# Side-chain changes in a minibinder against a Rhodobacterales protein

The target is the glycosyl transferase family 28 C-terminal domain-containing protein from Rhodobacterales.

Target sequence: MLAVRGCVETAPEIAISEPDPELNFVRGYRNAADECQLVGETAFTVDFLDYAADLVACPTGSEAMASLMAETGALVITQTNSFSLFSIPYR

Starting minibinder: PSFEELKKLKEKSREERIETLIRWLREILAEGVEGVPNSREAKKVIGLAMMLLQRDPDMAEAAMRINEAKQAGDYRRVIELQIEALERLRAQ

Modelled complex:
Amino acid sequence: MLAVRGCVETAPEIAISEPDPELNFVRGYRNAADECQLVGETAFTVDFLDYAADLVACPTGSEAMASLMAETGALVITQTNSFSLFSIPYR
Amino acid sequence: PSFEELKKLKEKSREERIETLIRWLREILAEGVEGVPNSREAKKVIGLAMMLLQRDPDMAEAAMRINEAKQAGDYRRVIELQIEALERLRAQ
Repeated sequence: MLAVRGCVETAPEIAISEPDPELNFVRGYRNAADECQLVGETAFTVDFLDYAADLVACPTGSEAMASLMAETGALVITQTNSFSLFSIPYR
Repeated sequence: PSFEELKKLKEKSREERIETLIRWLREILAEGVEGVPNSREAKKVIGLAMMLLQRDPDMAEAAMRINEAKQAGDYRRVIELQIEALERLRAQ
């Protein structure tokens, strides 16, 4: 076993396509394994937050997205590079 | 629209919000939609317009058409449909 100090974080210069830095994921929305994530407040999301609804982000085009839309009837409000956002009213 | 202008939108009446969103959407079209994927401001405007439209039961079909255009990646059509829908809502 060789422990090497070269395990320092390499912060590659992230191209403009880095995974959606404007989102703050809280947890899987419907359960812990859900790829759709409950989204918290950031400078980008603050204007989409509603005390009577959850803001949810799903990987665009995923099966998780499709099932969320089928279960809730919600439509995409906007997209980030890799995610589609939904505002889902509480029941 | 600037951060300050976006914050002030919530203080406006429904009619003023509709008019303001129409104006911002038209500005995005005039500038060209190629920049929309890389513009947080444009994405916010589109999102706010969509939230307003999907809250209105009379706009449900329009919201579905907008969603289809969004899934196709056709931002010009998304914005054009949002403007059309908001104009109909304004006329009510």

All structures and binding effects described here, however plausible, are computed predictions and not measurements.

## Candidate 1: p.Ala63Glu

With p.Ala63Glu, predicted binding is greatly reduced. Ala63, in binder helix 4, only grazes target Leu75, and the glutamate variant has no reliable placement on the target. A larger, charged side chain may be unwelcome beside that leucine.

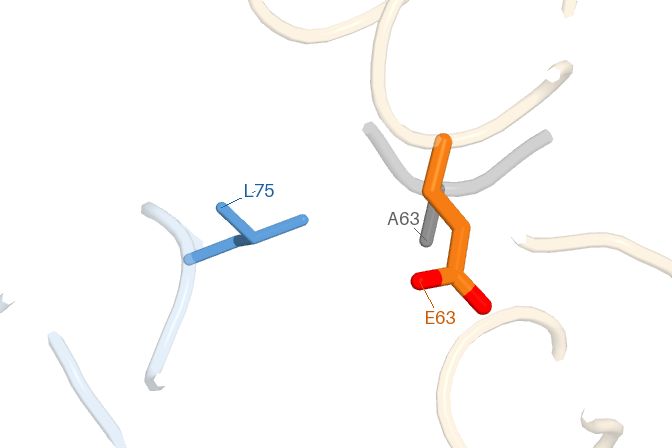
The p.Ala63Glu change beside target Leu75, with the old side chain gray, the new one orange and the target blue. Throughout, dashed lines are the polar contacts of just the one model drawn; the text goes by what most predictions agree on, which may be fewer bonds.

## Candidate 2: p.Arg55Asn

The p.Arg55Asn candidate badly underperforms the starting design in silico. Arg55, in binder helix 3, forms a salt bridge with target Asp50. Asparagine, short and neutral, cannot supply that charge pairing, which may be why the modelled complex becomes uncertain.

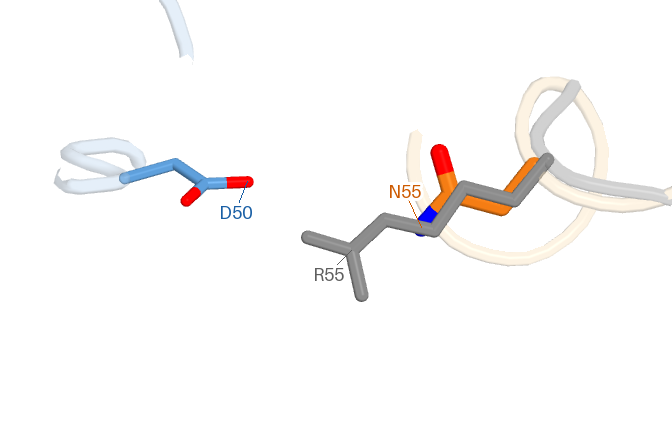
The p.Arg55Asn variant laid onto the earlier pose, with target Asp50.

## Candidate 3: p.Gln54Trp

Predicted affinity decreases sharply with p.Gln54Trp. In helix 3, binder Gln54 lightly touches target Leu75, Ile77 and Ser87. No convincing binding mode emerges with tryptophan, whose bulky ring may not fit there.

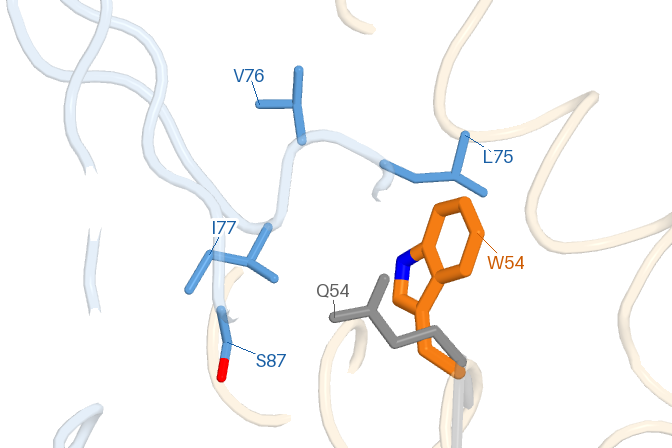
The p.Gln54Trp variant overlaid on the earlier pose, near target Leu75, Ile77 and Ser87.

## Candidate 4: p.Gly47Lys

The change p.Gly47Lys is expected to hurt binding severely. Binder Gly47 lies where helix 3 skims target Phe48, Ile77 and Thr78. Having no side chain probably permits this close approach, and with a long, charged lysine the binder finds no dependable position.

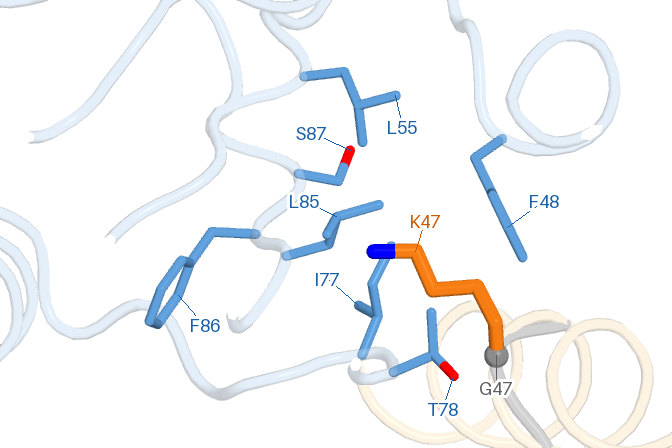
The p.Gly47Lys variant on the earlier pose, among target residues including Phe48, Ile77 and Thr78.

## Candidate 5: p.Asn38Phe

For p.Asn38Phe, predicted binding falls far below that of the start. Asn38 sits in a binder loop without any persistent target contact, yet phenylalanine leaves the complex poorly defined. The contacts do not explain this result.

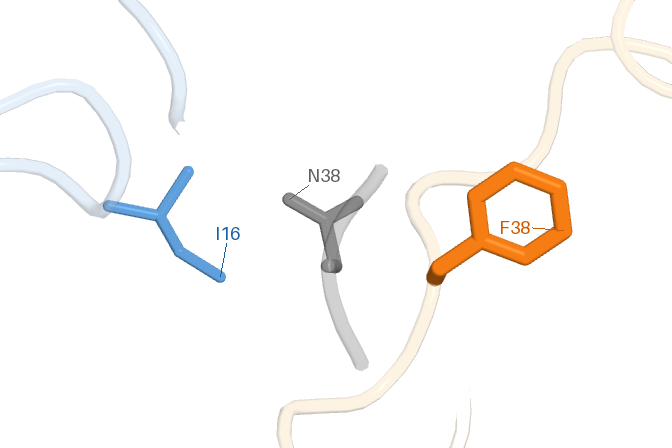
The p.Asn38Phe variant superposed on the earlier pose, with target Ile16.

## Candidate 6: p.Ala63Val

In silico, p.Ala63Val underperforms by a wide margin. The light touch of binder Ala63 on target Leu75 gives way to an uncertain placement. Since nonpolar valine and charged glutamate both fare poorly, size is a likelier shared cause than charge.

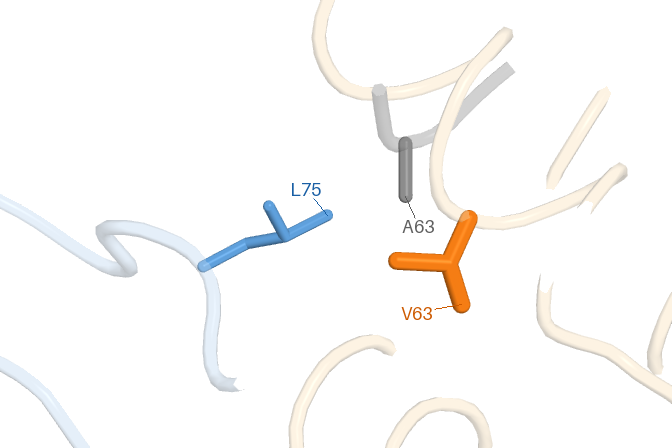
The p.Ala63Val change next to target Leu75.

## Candidate 7: p.Lys44Tyr

Introducing p.Lys44Tyr greatly decreases predicted affinity. From helix 3, binder Lys44 hydrogen-bonds to the backbone of target Ala43, rests against Phe44 and Phe48, and forms a salt bridge with Asp47. Tyrosine removes the charge and flexibility, possibly more than this design can spare, and no trustworthy complex results.

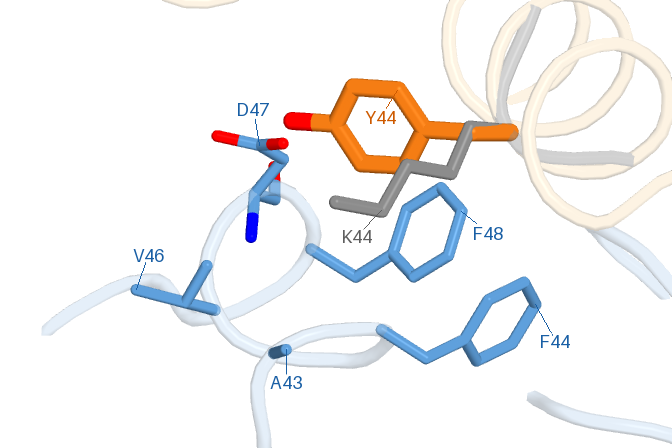
The p.Lys44Tyr variant placed on the earlier pose, with target Ala43, Phe44, Asp47 and Phe48.

## Candidate 8: p.Tyr75Leu

Predicted binding is much reduced by p.Tyr75Leu, so the start remains the best design so far. Tyr75, in binder helix 5, hydrogen-bonds to target Gln79. A leucine side chain cannot make that bond, which may account for the variant's unresolved binding mode.

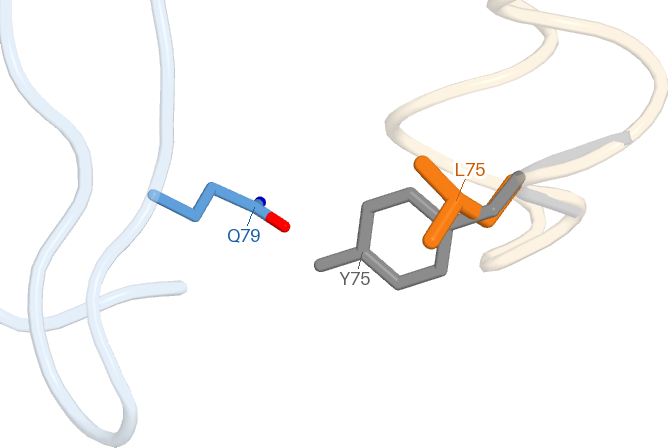
The p.Tyr75Leu variant laid over the earlier pose, with target Gln79.

## Candidate 9: p.Lys70Val

With p.Lys70Val, predicted affinity increases greatly, and this becomes the best design so far. Lys70, in binder helix 4, lies against target Val76 and Gln79 and hydrogen-bonds to the backbone of Ile77. Valine keeps only the Val76 contact. The gain comes despite these losses, perhaps because an uncharged, hydrophobic side chain is a better neighbour for the target's valine.

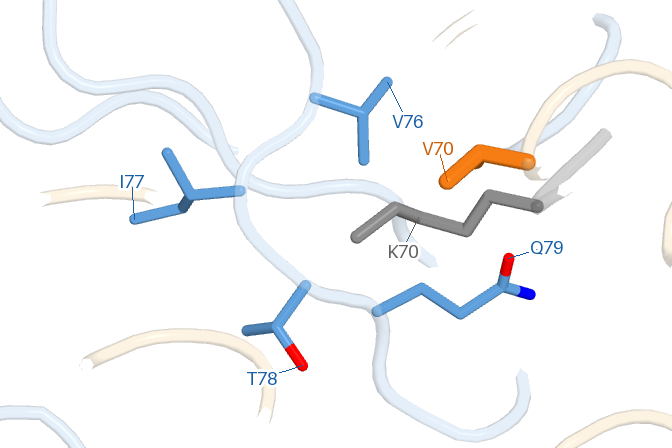
The p.Lys70Val change with target Val76, Ile77, Thr78 and Gln79.

## Candidate 10: p.Met50Leu

Added to the Val70 design, p.Met50Leu is expected to hurt considerably and is dropped. Met50, in binder helix 3, spans target Leu75 and Ile77, whereas leucine holds only Ile77. Binder Lys43 also loses its backbone hydrogen bond to target Thr78, and binder Val70 its packing against target Val76. New contacts from binder Lys10 and Gln54 apparently do not compensate. The branched leucine may shift how the whole binder sits.

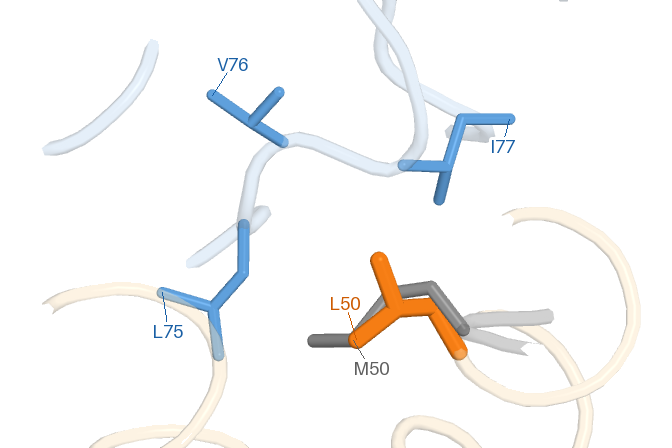
The p.Met50Leu change facing target Leu75, Val76 and Ile77.

## Candidate 11: p.Lys44Tyr

On the Val70 design, p.Lys44Tyr leaves predicted binding essentially unchanged, and Lys44 stays. Tyrosine gives up the salt bridge and the bond to target Ala43, but it still meets target Phe44 and Phe48, and it both touches and hydrogen-bonds to Asp47. Elsewhere, binder Gln54 gains a hydrogen bond to the target's Val76 backbone, while binder Leu48 and Met50 lose some packing.

The same change is very costly in the starting design. That interface may be marginal enough to exaggerate disturbances, which calls for caution over the other losses seen there.

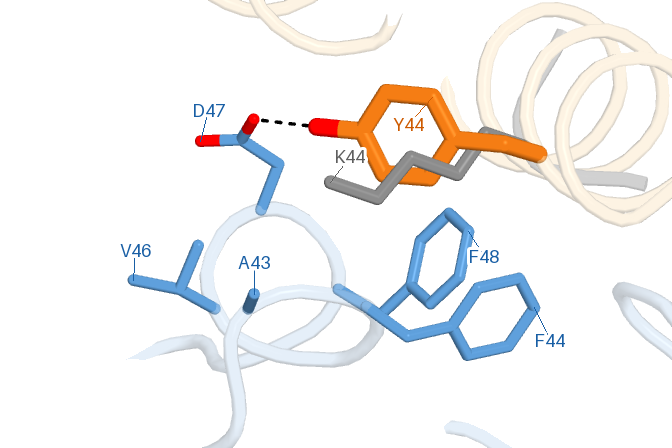
The p.Lys44Tyr change among target Ala43, Phe44, Asp47 and Phe48.

## Candidate 12: p.Leu48Tyr

The p.Leu48Tyr candidate underperforms the best design so far in silico and is set aside. Leu48, in binder helix 3, sits against target Asp47 and Phe48, while tyrosine merely brushes Phe48. Target Leu75 also loses its contact with binder Met50 and engages binder Gln54 instead. The large, rigid ring seems a poor match for the space that leucine fills.

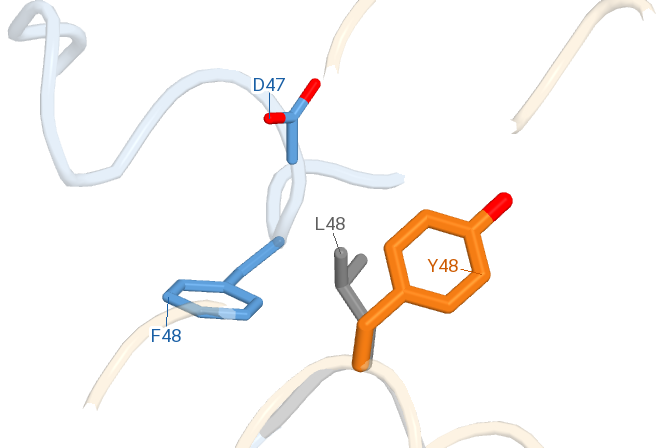
The p.Leu48Tyr change beside target Asp47 and Phe48.

## Candidate 13: p.Gln71Leu

Predicted binding is improved by p.Gln71Leu, which is carried forward with Val70. At this position in binder helix 4, both glutamine and leucine make only glancing contact with target Met65, Met69 and Val76, so the contacts alone do not explain the gain. Leucine may better suit those nonpolar neighbours, or it may steady the helix.

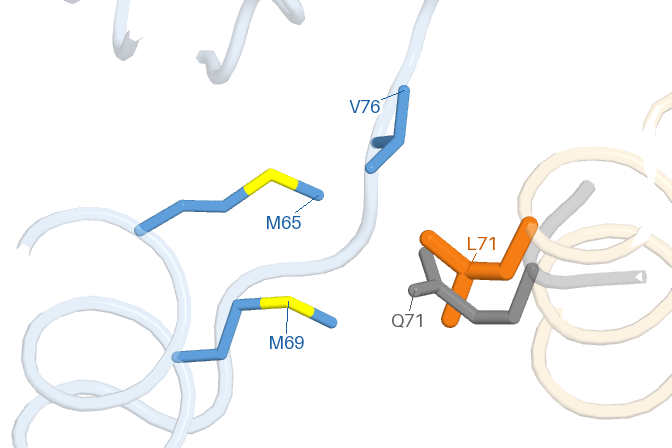
The p.Gln71Leu change near target Met65, Met69 and Val76.

## Candidate 14: p.Lys43Arg

Against the design carrying Val70 and Leu71, p.Lys43Arg makes little difference to predicted affinity and is not kept. Binder Lys43, in helix 3, leans on target Phe44 and has a backbone hydrogen bond to Thr78. Arginine preserves both and also reaches target Gln79 and Thr80. Either long, basic side chain appears sufficient.

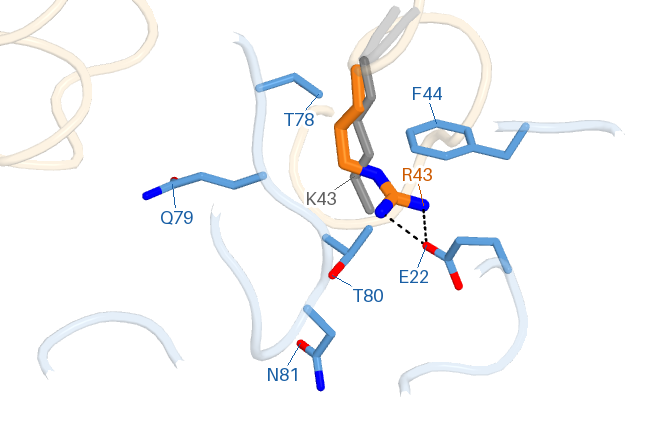
The p.Lys43Arg change with target residues including Phe44, Thr78, Gln79 and Thr80.

## Candidate 15: p.Leu6Ile

The change p.Leu6Ile is expected neither to help nor to hurt appreciably, so Leu6 remains. From binder helix 1, either side chain scarcely reaches target Asp47. Binder Phe3 gains packing against target Ala43 and Phe44, while target Leu75 trades its contact with binder Met50 for a backbone hydrogen bond with binder Gln54. These shifts may be minor or may cancel.

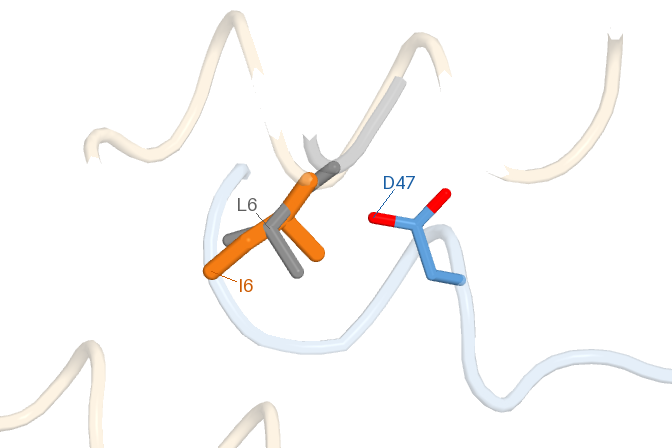
The p.Leu6Ile change near target Asp47.

## Candidate 16: p.Leu48Met

Predicted affinity holds about level with p.Leu48Met, and the change is not adopted. Binder Leu48 contacts target Asp47 and Phe48. Methionine retains only Asp47, which binder Lys10 now touches too. A flexible nonpolar chain may adapt to this spot more easily than tyrosine's ring does.

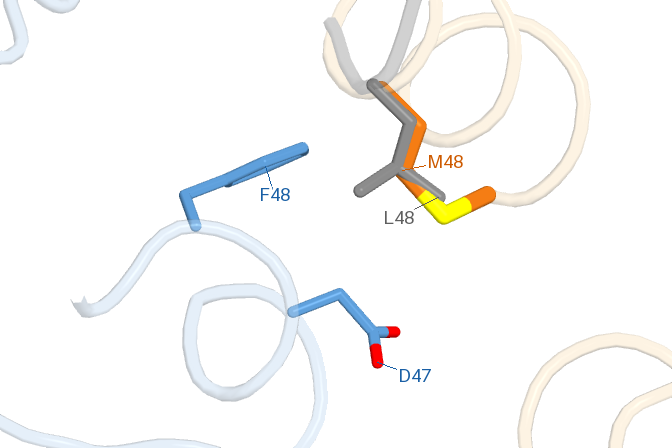
The p.Leu48Met change alongside target Asp47 and Phe48.

## Candidate 17: p.Val70Met

The p.Val70Met candidate outperforms the best design so far in silico and replaces it. In the Leu71 design, binder Val70 rests on target Val76 and Gln79. Methionine keeps both, extends to target Thr78 and adds a backbone hydrogen bond to Gln79, while binder Leu71 now settles against target Val76. Methionine plausibly combines a reach like lysine's with the nonpolar character of valine.

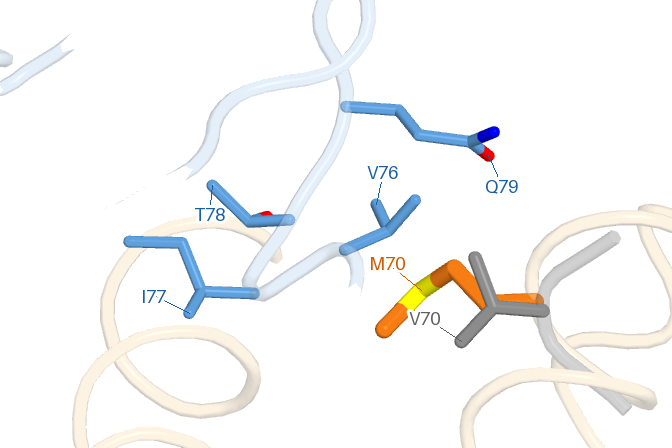
The p.Val70Met change with target Val76, Ile77, Thr78 and Gln79.

## The resulting design

Candidate 17 is the best overall. It differs from the start by p.Lys70Met and p.Gln71Leu, its predicted binding is greatly improved, and its interface is modelled with confidence.

Final sequence: PSFEELKKLKEKSREERIETLIRWLREILAEGVEGVPNSREAKKVIGLAMMLLQRDPDMAEAAMRINEAMLAGDYRRVIELQIEALERLRAQ

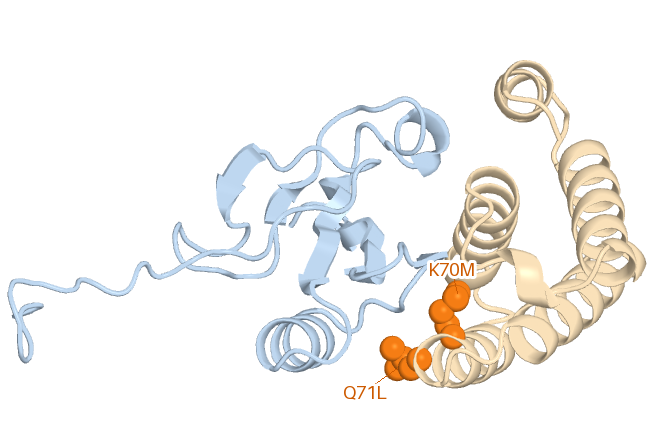
The whole final complex, with the target pale blue, the binder pale orange and the side chains that differ from the start as orange spheres.

## What the target wants from a binder

The predictions favor hydrophobic side chains along the target stretch from Leu75 to Gln79. At binder position 70, valine does far better than lysine, and methionine better again. Leucine is preferred to glutamine at 71, and methionine is strongly preferred to leucine at 50. Polar contacts accompany this packing: binder Tyr75 hydrogen-bonds to target Gln79, and binder Asn67, which is untested, to the backbone of target Val76.

Around target Phe44, Asp47, Phe48 and Asp50, the models favor a helix 3 that combines nonpolar packing with charged or hydrogen-bonding groups. In the binder, that means lysine or arginine at 43, leucine or methionine at 48, and arginine at 55 for the salt bridge. Position 44 takes lysine, or tyrosine in the Val70 background. Binder Met51, also untested, links the two regions by touching target Phe48 and Ile77.

The predictions argue against tyrosine at binder position 48 and against added bulk at Gly47, Gln54 and Ala63. They also disfavor phenylalanine at 38, asparagine at 55 and leucine at 75. Apart from position 48, these warnings rest only on the apparently fragile starting design. Extra contacts do not in themselves raise predicted affinity, and the match between a side chain and its neighbours seems to matter more.